Student: One glutamate on the target, a MerR family transcriptional regulator from Lachnospiraceae, is surrounded by nanobody side chains, including two arginines and a tyrosine. I'd like to explore the site around it.
Target, possibly a single domain: MNRKNYLYSSGEFAKLTGVNKRTLHYYNEIGLFRPEIIGENGYHYYTCFQFTELELILTLRKIGLSIDEIKDYSSRPSDESFTEMMTKNKHPPA
Starting nanobody: DVQLQASGGGSVQAGGSLRLSCVASQNISDLDFMGWYRQVPGSQRERVALISDDDTYYAGSVEGRFTISRDNAKNSIYLQMNNLKPEDSAVYYCRAKDDGDYWGQGTQVTVSS

Predicted starting complex, target first:
């Protein structure tokens, strides 16, 4: 398995998603969208499995949901369970 | 390198208002975000309010009572604190973030019951 295909710096993830890097840093700080991996050097890494999550968040913001509304949606057990089920069926849980 | 100077702290009775100011040494439009954090002795520093472009975020404990704003012409952000409660008493810190992470000196807010 090529781990480089699964880990992206904030700059790489911003470039691939078309999102401004400042948005990623802001979303991380407020807890809306965070990198899955934090390395020993303190650098933040996103995985290839986070593209869909970011796309959903951006879509919800575009239709007018507040940050708190999106956080509440993402924290609901049924939504979290669905995401984890899809992830677990393809890959072991982290 | 960004230098930040916070001011506007003080003592007020519960129900009162204060306005904090933070002036940055450079253009704030280039920063990822700015905001206010607070800390009481013996506790971790907590996020109070953040601003990035036109987007704002508030801690649940201050939502509806505090308002963050910015003035790009003055390289400043502000925190309007209304209906203050004793639990809002803390040292308030201004923060700015880009690739670096910059903190101002704290300003004390004391709310008496």
């Amino acid at each position: 398995m090529n781990r480089k295909n699964y880990l992206y710096s904030s700059g790489e993830f911003a470039k691939l998603t078309g999102v401004n890097k400042r948005t990623l840093h802001y979303y991380n700080e407020i807890g809306l969208f965070r990198p899955e991996i934090i390395g020993e050097n303190g650098y933040h890494y996103y995985t290839c499995f986070q593209f869909t999550e970011l796309e959903l968040i951006l879509t919800l913001r575009k239709i007018g949901l507040s940050i708190d509304e999106i956080k509440d949606y993402s924290s609901r057990p049924s939504d979290e369970s669905f995401t984890e089920m899809m992830t677990k069926n393809k890959h072991p849980p982290a | 390198d960004v230098q930040l100077q916070a001011s506007g702290g003080g003592s007020v009775q519960a129900g009162g208002s204060l306005r904090l100011s933070c002036v940055a040494s450079q253009n704030i439009s280039d920063l990822d975000f700015m905001g206010w954090y607070r800390q009481v002795p013996g506790s971790q520093r907590e996020r109070v309010a953040l601003i990035s472009d036109d987007d704002t975020y508030y801690a649940g404990s201050v939502e509806g009572r505090f308002t963050i704003s910015r003035d790009n012409a003055k390289n400043s952000i502000y925190l309007q604190m209304n209906n203050l409660k004793p639990e809002d008493s803390a040292v308030y810190y201004c923060r700015a973030k880009d690739d670096g992470d910059y903190w101002g000196q704290g300003t004390q807010v004391t709310v008496s019951s």

Tutor: That is Glu29, in a mostly helical site. Every structure and binding effect here is computed from modelled interfaces, not measured. Numbering runs sequentially along each chain, without an antibody scheme. Each step is compared with the reference, the best design so far.

Student: The binder's Phe33, in CDR1, rests against the target's His25, Tyr26 and Glu29. True or false: F33H would cost some binding.

Tutor: True, a large loss is predicted, and the variant cannot be placed reliably. Histidine's smaller, more polar ring probably covers this patch less well.

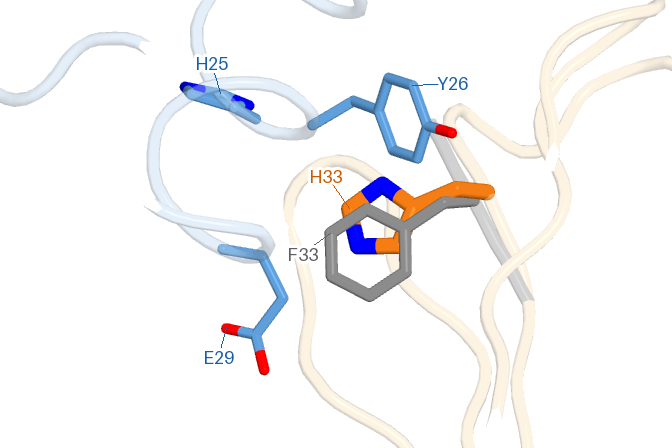
F33H overlaid on the reference pose by His25, Tyr26 and Glu29, with the old side chain gray, the new one orange and target residues blue. Dashes in these pictures mark polar contacts in a single prediction; a bond that most other predictions lack is treated as absent in the text.

Student: In CDR2, Tyr57 lies against the target's Ile30 and Ile67 and hydrogen-bonds to Lys71. How does Y57I look?

Tutor: Poor; predicted binding deteriorates sharply, with no dependable pose. Isoleucine is hydrophobic too, but probably lacks the reach, and has no hydroxyl for the lysine.

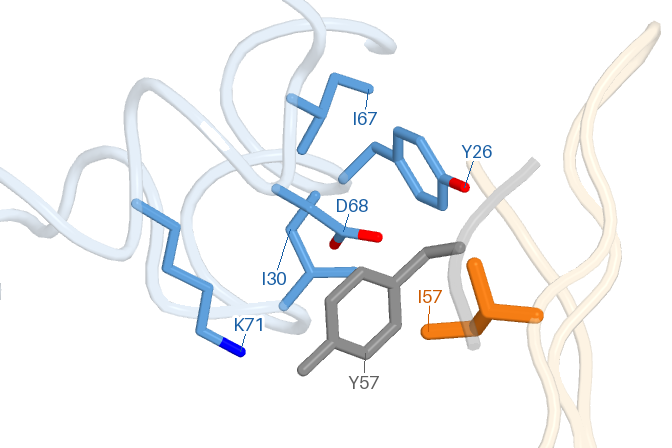
Y57I with the target's Ile30, Ile67 and Lys71.

Student: Asp55, also in CDR2, touches and hydrogen-bonds to the target's Tyr26 and forms a salt bridge with Arg61. What's the verdict on D55T?

Tutor: Unfavorable: much weaker predicted binding and an uncertain pose. Threonine can hydrogen-bond, but likely cannot replace the charge facing Arg61.

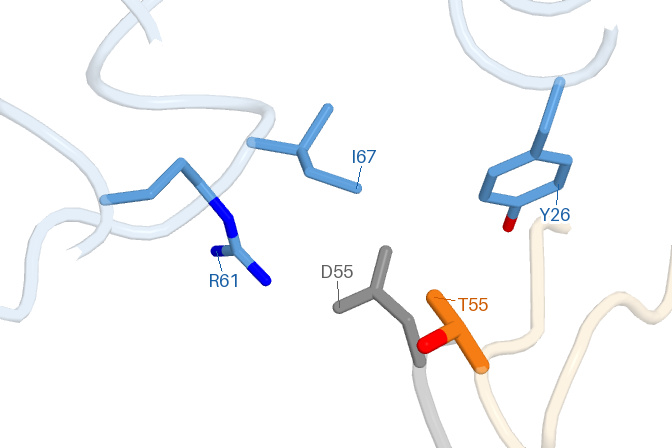
D55T with the target's Tyr26 and Arg61.

Student: The binder's Asp32 touches the target's Arg22 and His25, hydrogen-bonding to the latter, while Asp53 pairs with Arg22's charge. True or false: D32Y+D53N would cost binding.

Tutor: False; the predicted gain is large, and this becomes the reference. Tyr32 lies against the target's Lys21, Arg22 and His25, while Asn53 touches and hydrogen-bonds to Arg22. Broader packing may outweigh the lost salt bridge, though neither swap can take the credit alone.

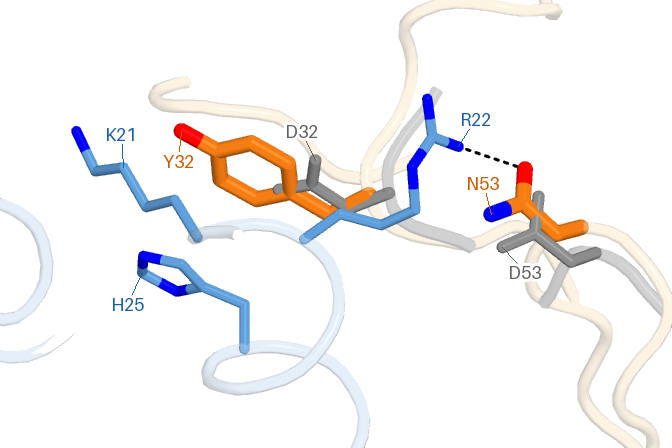
D32Y+D53N with the target's Lys21, Arg22 and His25.

Student: Back to Asp55, facing the target's Tyr26 and Arg61, and Tyr57, facing Ile30, Ile67 and Lys71. How does D55V+Y57F look?

Tutor: Poor; computed binding falls steeply, and no clear pose emerges. The ring survives, but the carboxylate and hydroxyl both go, and either could matter.

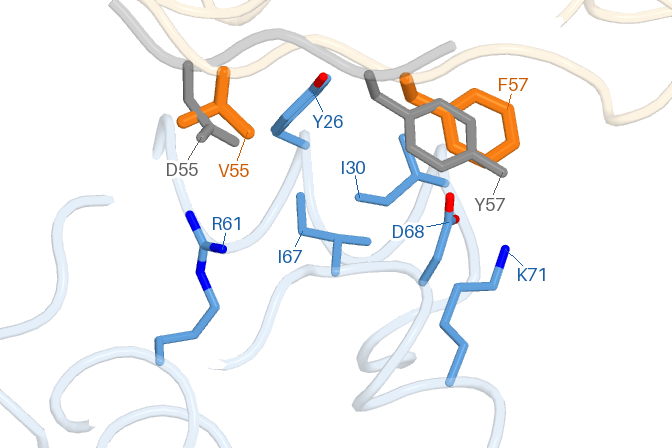
D55V+Y57F with the target's Tyr26, Ile30, Arg61, Ile67 and Lys71.

Student: Leu50, in CDR2, leans on the target's Glu29. What's the verdict on L50V?

Tutor: Favorable: stronger predicted binding, so the reference takes on Val50, which touches the target's Tyr26 and Ile30. The binder's Arg47 now reaches Ile30, and Tyr57 hydrogen-bonds to Asp68. The shorter side chain may let the surfaces settle closer, despite bringing Arg47 near the target's similarly charged Lys71.

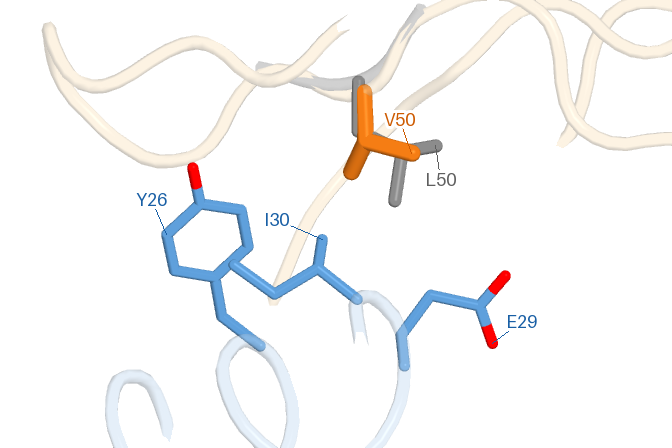
L50V with the target's Tyr26, Glu29 and Ile30.

Student: Leu31, in CDR1, has a backbone hydrogen bond to the target's Arg22. True or false: L31D would cost binding.

Tutor: True, the modelled loss is large. Asp31 only grazes Arg22. The binder's Asp30 and Ser52 gain hydrogen bonds to that arginine, and Asp99 gains one to His25, but Ser29 loses its bond to Arg22, and Tyr32 leaves Lys21 and Arg22. The loop seems to rearrange at the expense of useful packing.

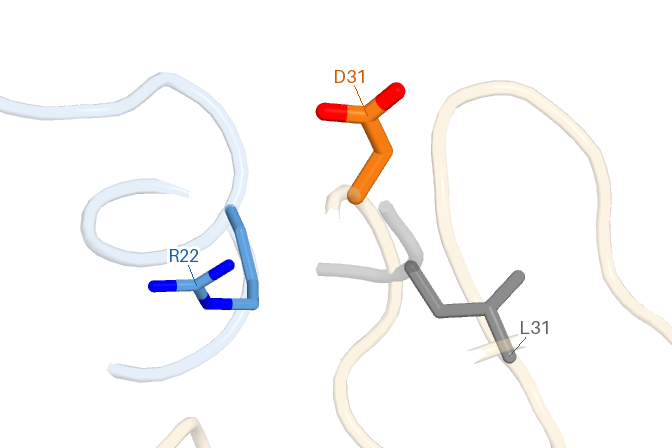
L31D by the target's Arg22, with the old binder overlaid on the new pose.

Student: Asp55 still holds the target's Tyr26 and Arg61, and Tyr57 spans Ile30, Ile67, Asp68 and Lys71. How does D55S+Y57R look?

Tutor: Poor; predicted binding drops a long way, and the placement is doubtful. Serine gives up the salt bridge, and arginine could clash in charge with Lys71, but their effects can't be separated.

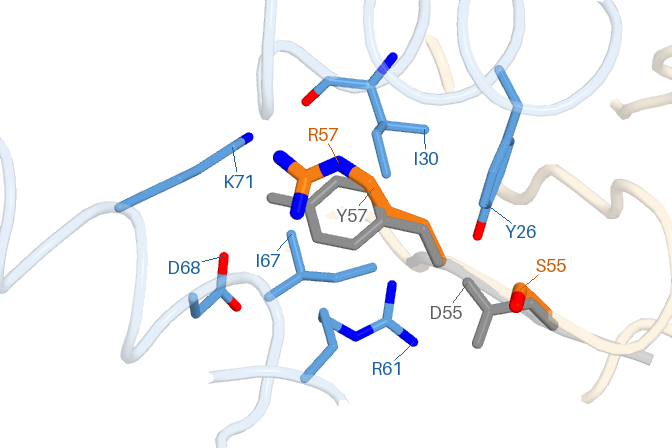
D55S+Y57R overlaid on the reference pose by the target's Tyr26, Arg61, Asp68 and Lys71.

Student: What's the verdict on F33W, at the ring lying against the target's His25, Tyr26 and Glu29?

Tutor: Unfavorable: far weaker computed binding, without a trustworthy pose. Tryptophan may be too bulky. Taken with histidine, it suggests a space closely fitted to phenylalanine.

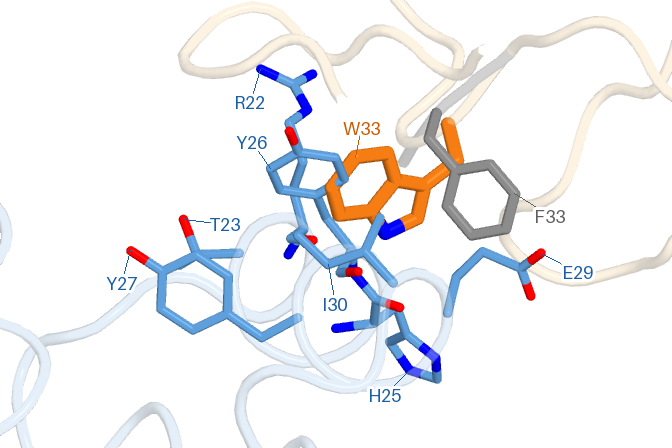
F33W overlaid on the reference pose by the target's His25, Tyr26 and Glu29.

Student: Asp99, in CDR3, forms a salt bridge with the target's Lys21. True or false: D99E would cost binding.

Tutor: False; predicted binding is retained at about the same level, so the reference keeps Asp99. Glutamate makes the same bridge, the flexible lysine presumably accommodating the extra length.

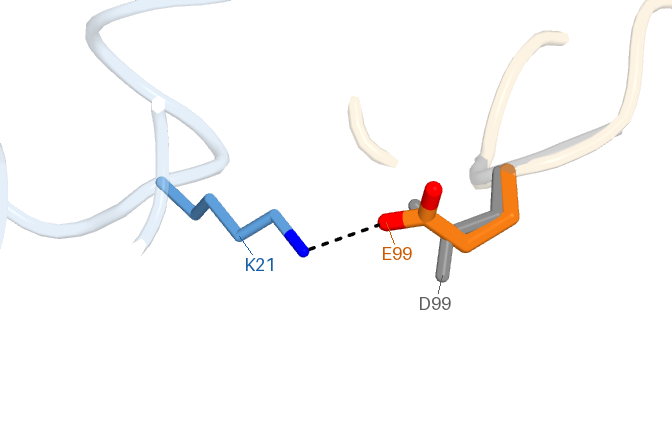
D99E with the target's Lys21.

Student: Tyr32 covers the target's Lys21, Arg22 and His25, and Ser52 in CDR2 touches Tyr26. How does Y32N+S52F look?

Tutor: Poor; modelled binding deteriorates greatly, and the pose is unresolved. Losing the ring at 32 or crowding Tyr26 could each be responsible.

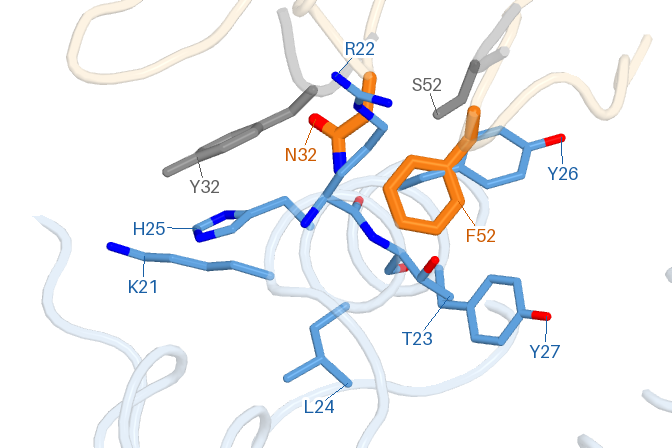
Y32N+S52F overlaid on the reference pose by the target's Lys21, Arg22, His25 and Tyr26.

Student: What's the verdict on Y32R alone, replacing the ring against those same lysine, arginine and histidine side chains?

Tutor: Unfavorable: much weaker predicted binding, with no convincing placement. A positive charge is probably unwelcome beside the target's Lys21 and Arg22, and the ring's packing goes too.

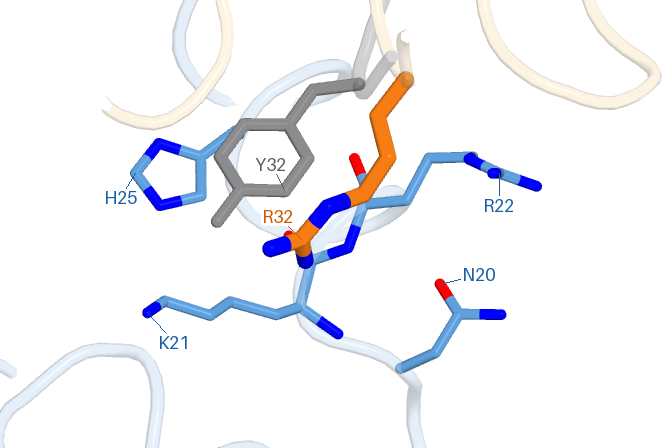
Y32R overlaid on the reference pose by the target's Lys21, Arg22 and His25.

Student: Ser52 and Asp55 both touch the target's Tyr26, and Asp55 also pairs with Arg61. True or false: S52I+D55V would cost binding.

Tutor: True, a heavy loss is expected, and the pose is uncertain. Hydrophobic groups might seem to suit a tyrosine, but these add bulk and remove the acid, either of which could hurt.

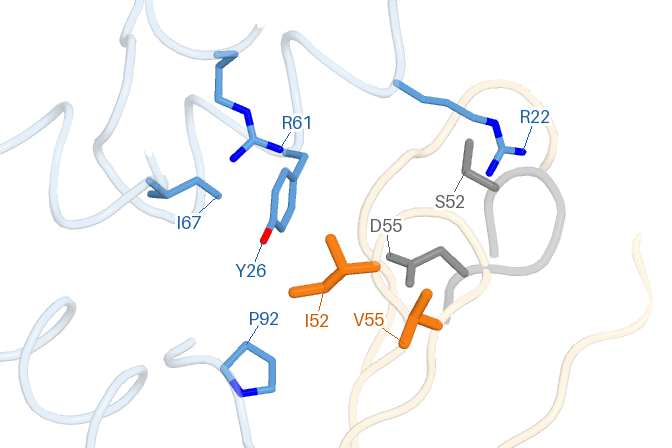
S52I+D55V with the target's Tyr26 and Arg61.

Student: Tyr32 meets the target's Lys21, Arg22 and His25, and Asn53 hydrogen-bonds to Arg22. How does Y32I+N53D look?

Tutor: Poor; predicted binding is far lower. Asp53 restores the salt bridge to Arg22, but Ile32 reaches only Arg22 and His25. The binder's Phe33 also loses His25, and Asp99 loses Lys21. The restored bridge apparently cannot offset the thinner contact.

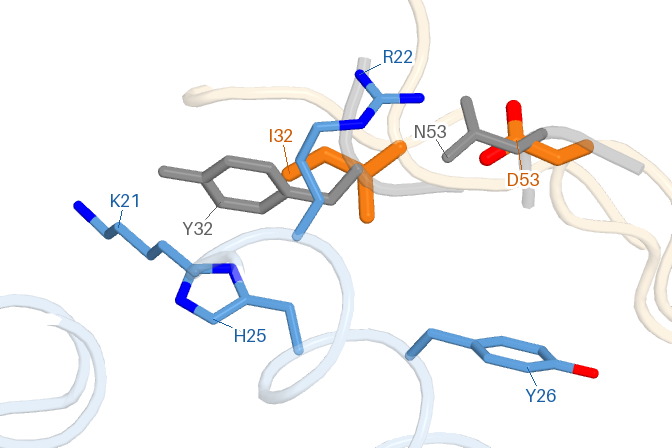
Y32I+N53D with the target's Lys21, Arg22 and His25.

Student: What's the verdict on S52R by itself, where serine touches the target's Tyr26?

Tutor: Unfavorable: a large computed loss, with no settled pose. As with phenylalanine and isoleucine, room may be short, and the new charge could also repel the target's Arg22.

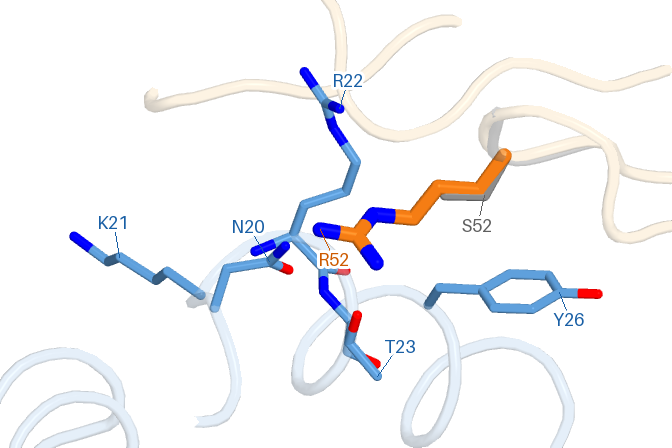
S52R overlaid on the reference pose by the target's Arg22 and Tyr26.

Student: In CDR1, Ser29's backbone hydrogen-bonds to the target's Arg22, and Tyr32 lies along Lys21, Arg22 and His25. True or false: S29G+Y32V would cost binding.

Tutor: True, predicted binding falls substantially. Gly29 keeps the backbone bond, but Val32 misses Lys21. The binder's Phe33, Arg47 and Asn53 lose packing against His25, Glu29 and Arg22 respectively. The resemblance to Ile32 points toward the missing ring, although glycine could also loosen the loop.

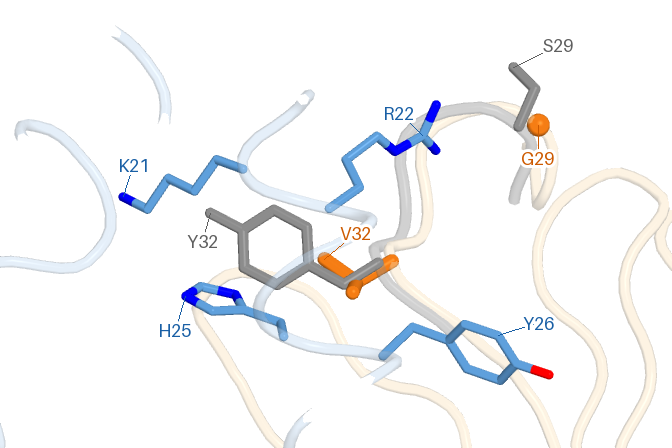
S29G+Y32V with the target's Lys21, Arg22 and His25.

Student: With Tyr32 on that same patch and Val50 against the target's Tyr26 and Ile30, how does Y32L+V50L look?

Tutor: Poor; modelled binding is much worse, and the variant has no reliable pose. It undoes the helpful valine swap and removes the ring, so both may contribute.

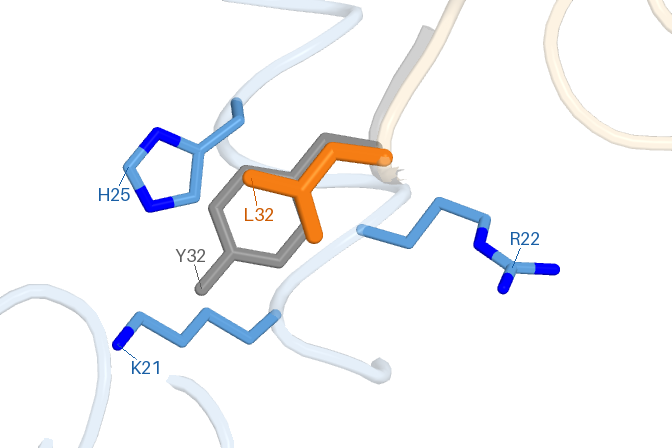
The Y32L swap with the target's Lys21, Arg22 and His25.

Student: Arg95, in CDR3, forms a salt bridge with the target's Glu29. What's the verdict on R95S?

Tutor: Unfavorable: far weaker predicted binding and an unclear pose. Serine is short and neutral, and the binder's Arg47 and Tyr37 seemingly cannot compensate at the glutamate.

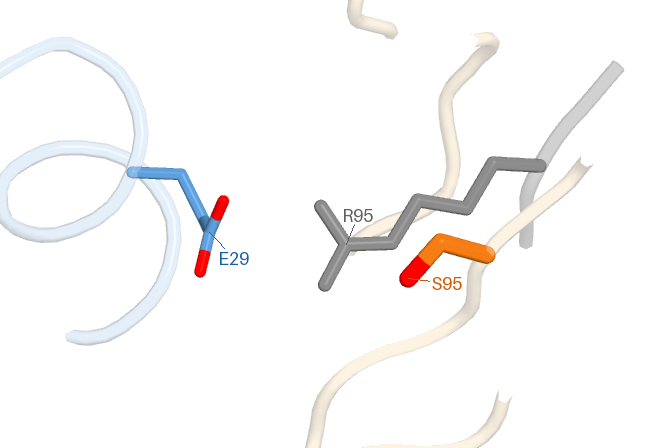
R95S with the target's Glu29.

Student: Which design comes out best overall?

Tutor: The one carrying D32Y+L50V+D53N, with a confidently modelled interface and much stronger predicted binding than the start.
Its sequence: DVQLQASGGGSVQAGGSLRLSCVASQNISDLYFMGWYRQVPGSQRERVAVISNDDTYYAGSVEGRFTISRDNAKNSIYLQMNNLKPEDSAVYYCRAKDDGDYWGQGTQVTVSS

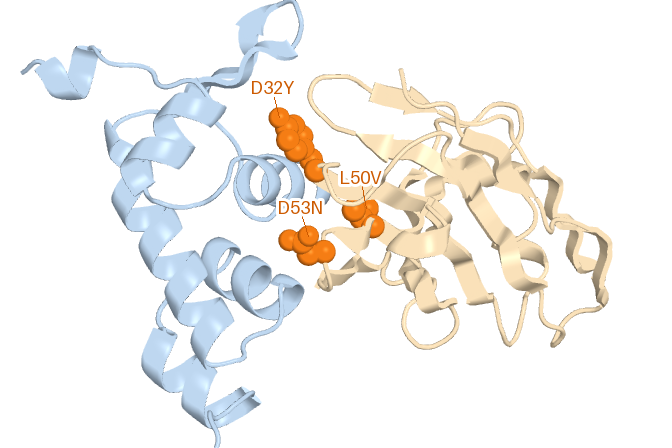
The whole final complex, with the target pale blue, the binder pale orange and the changed side chains as orange spheres.

Student: So what does this target want from a binder?

Tutor: The predictions favor complementary charges: Arg95 facing the target's Glu29, acidic Asp55 facing Arg61 and Tyr26, and either acid at 99 facing Lys21. The framework's Tyr37 and Arg47 also hold Glu29, though neither is varied.

Between these, they favor fitted rings: Tyr32 along the target's Lys21, Arg22 and His25, Phe33 against His25, Tyr26 and Glu29, and Tyr57 over Ile30 and Ile67, with hydrogen bonds to Asp68 and Lys71. Beside the target's Tyr26, compact Val50 and Ser52 fare best. Asn53 suits Arg22, but its benefit is seen only together with Tyr32.

They argue against bulk at 52, positive charge at 32 or 52, replacing the three rings, and removing the charge at 55 or 95. Nor does the basic patch welcome every acid: Asp31 appears to disturb the loop that meets Arg22.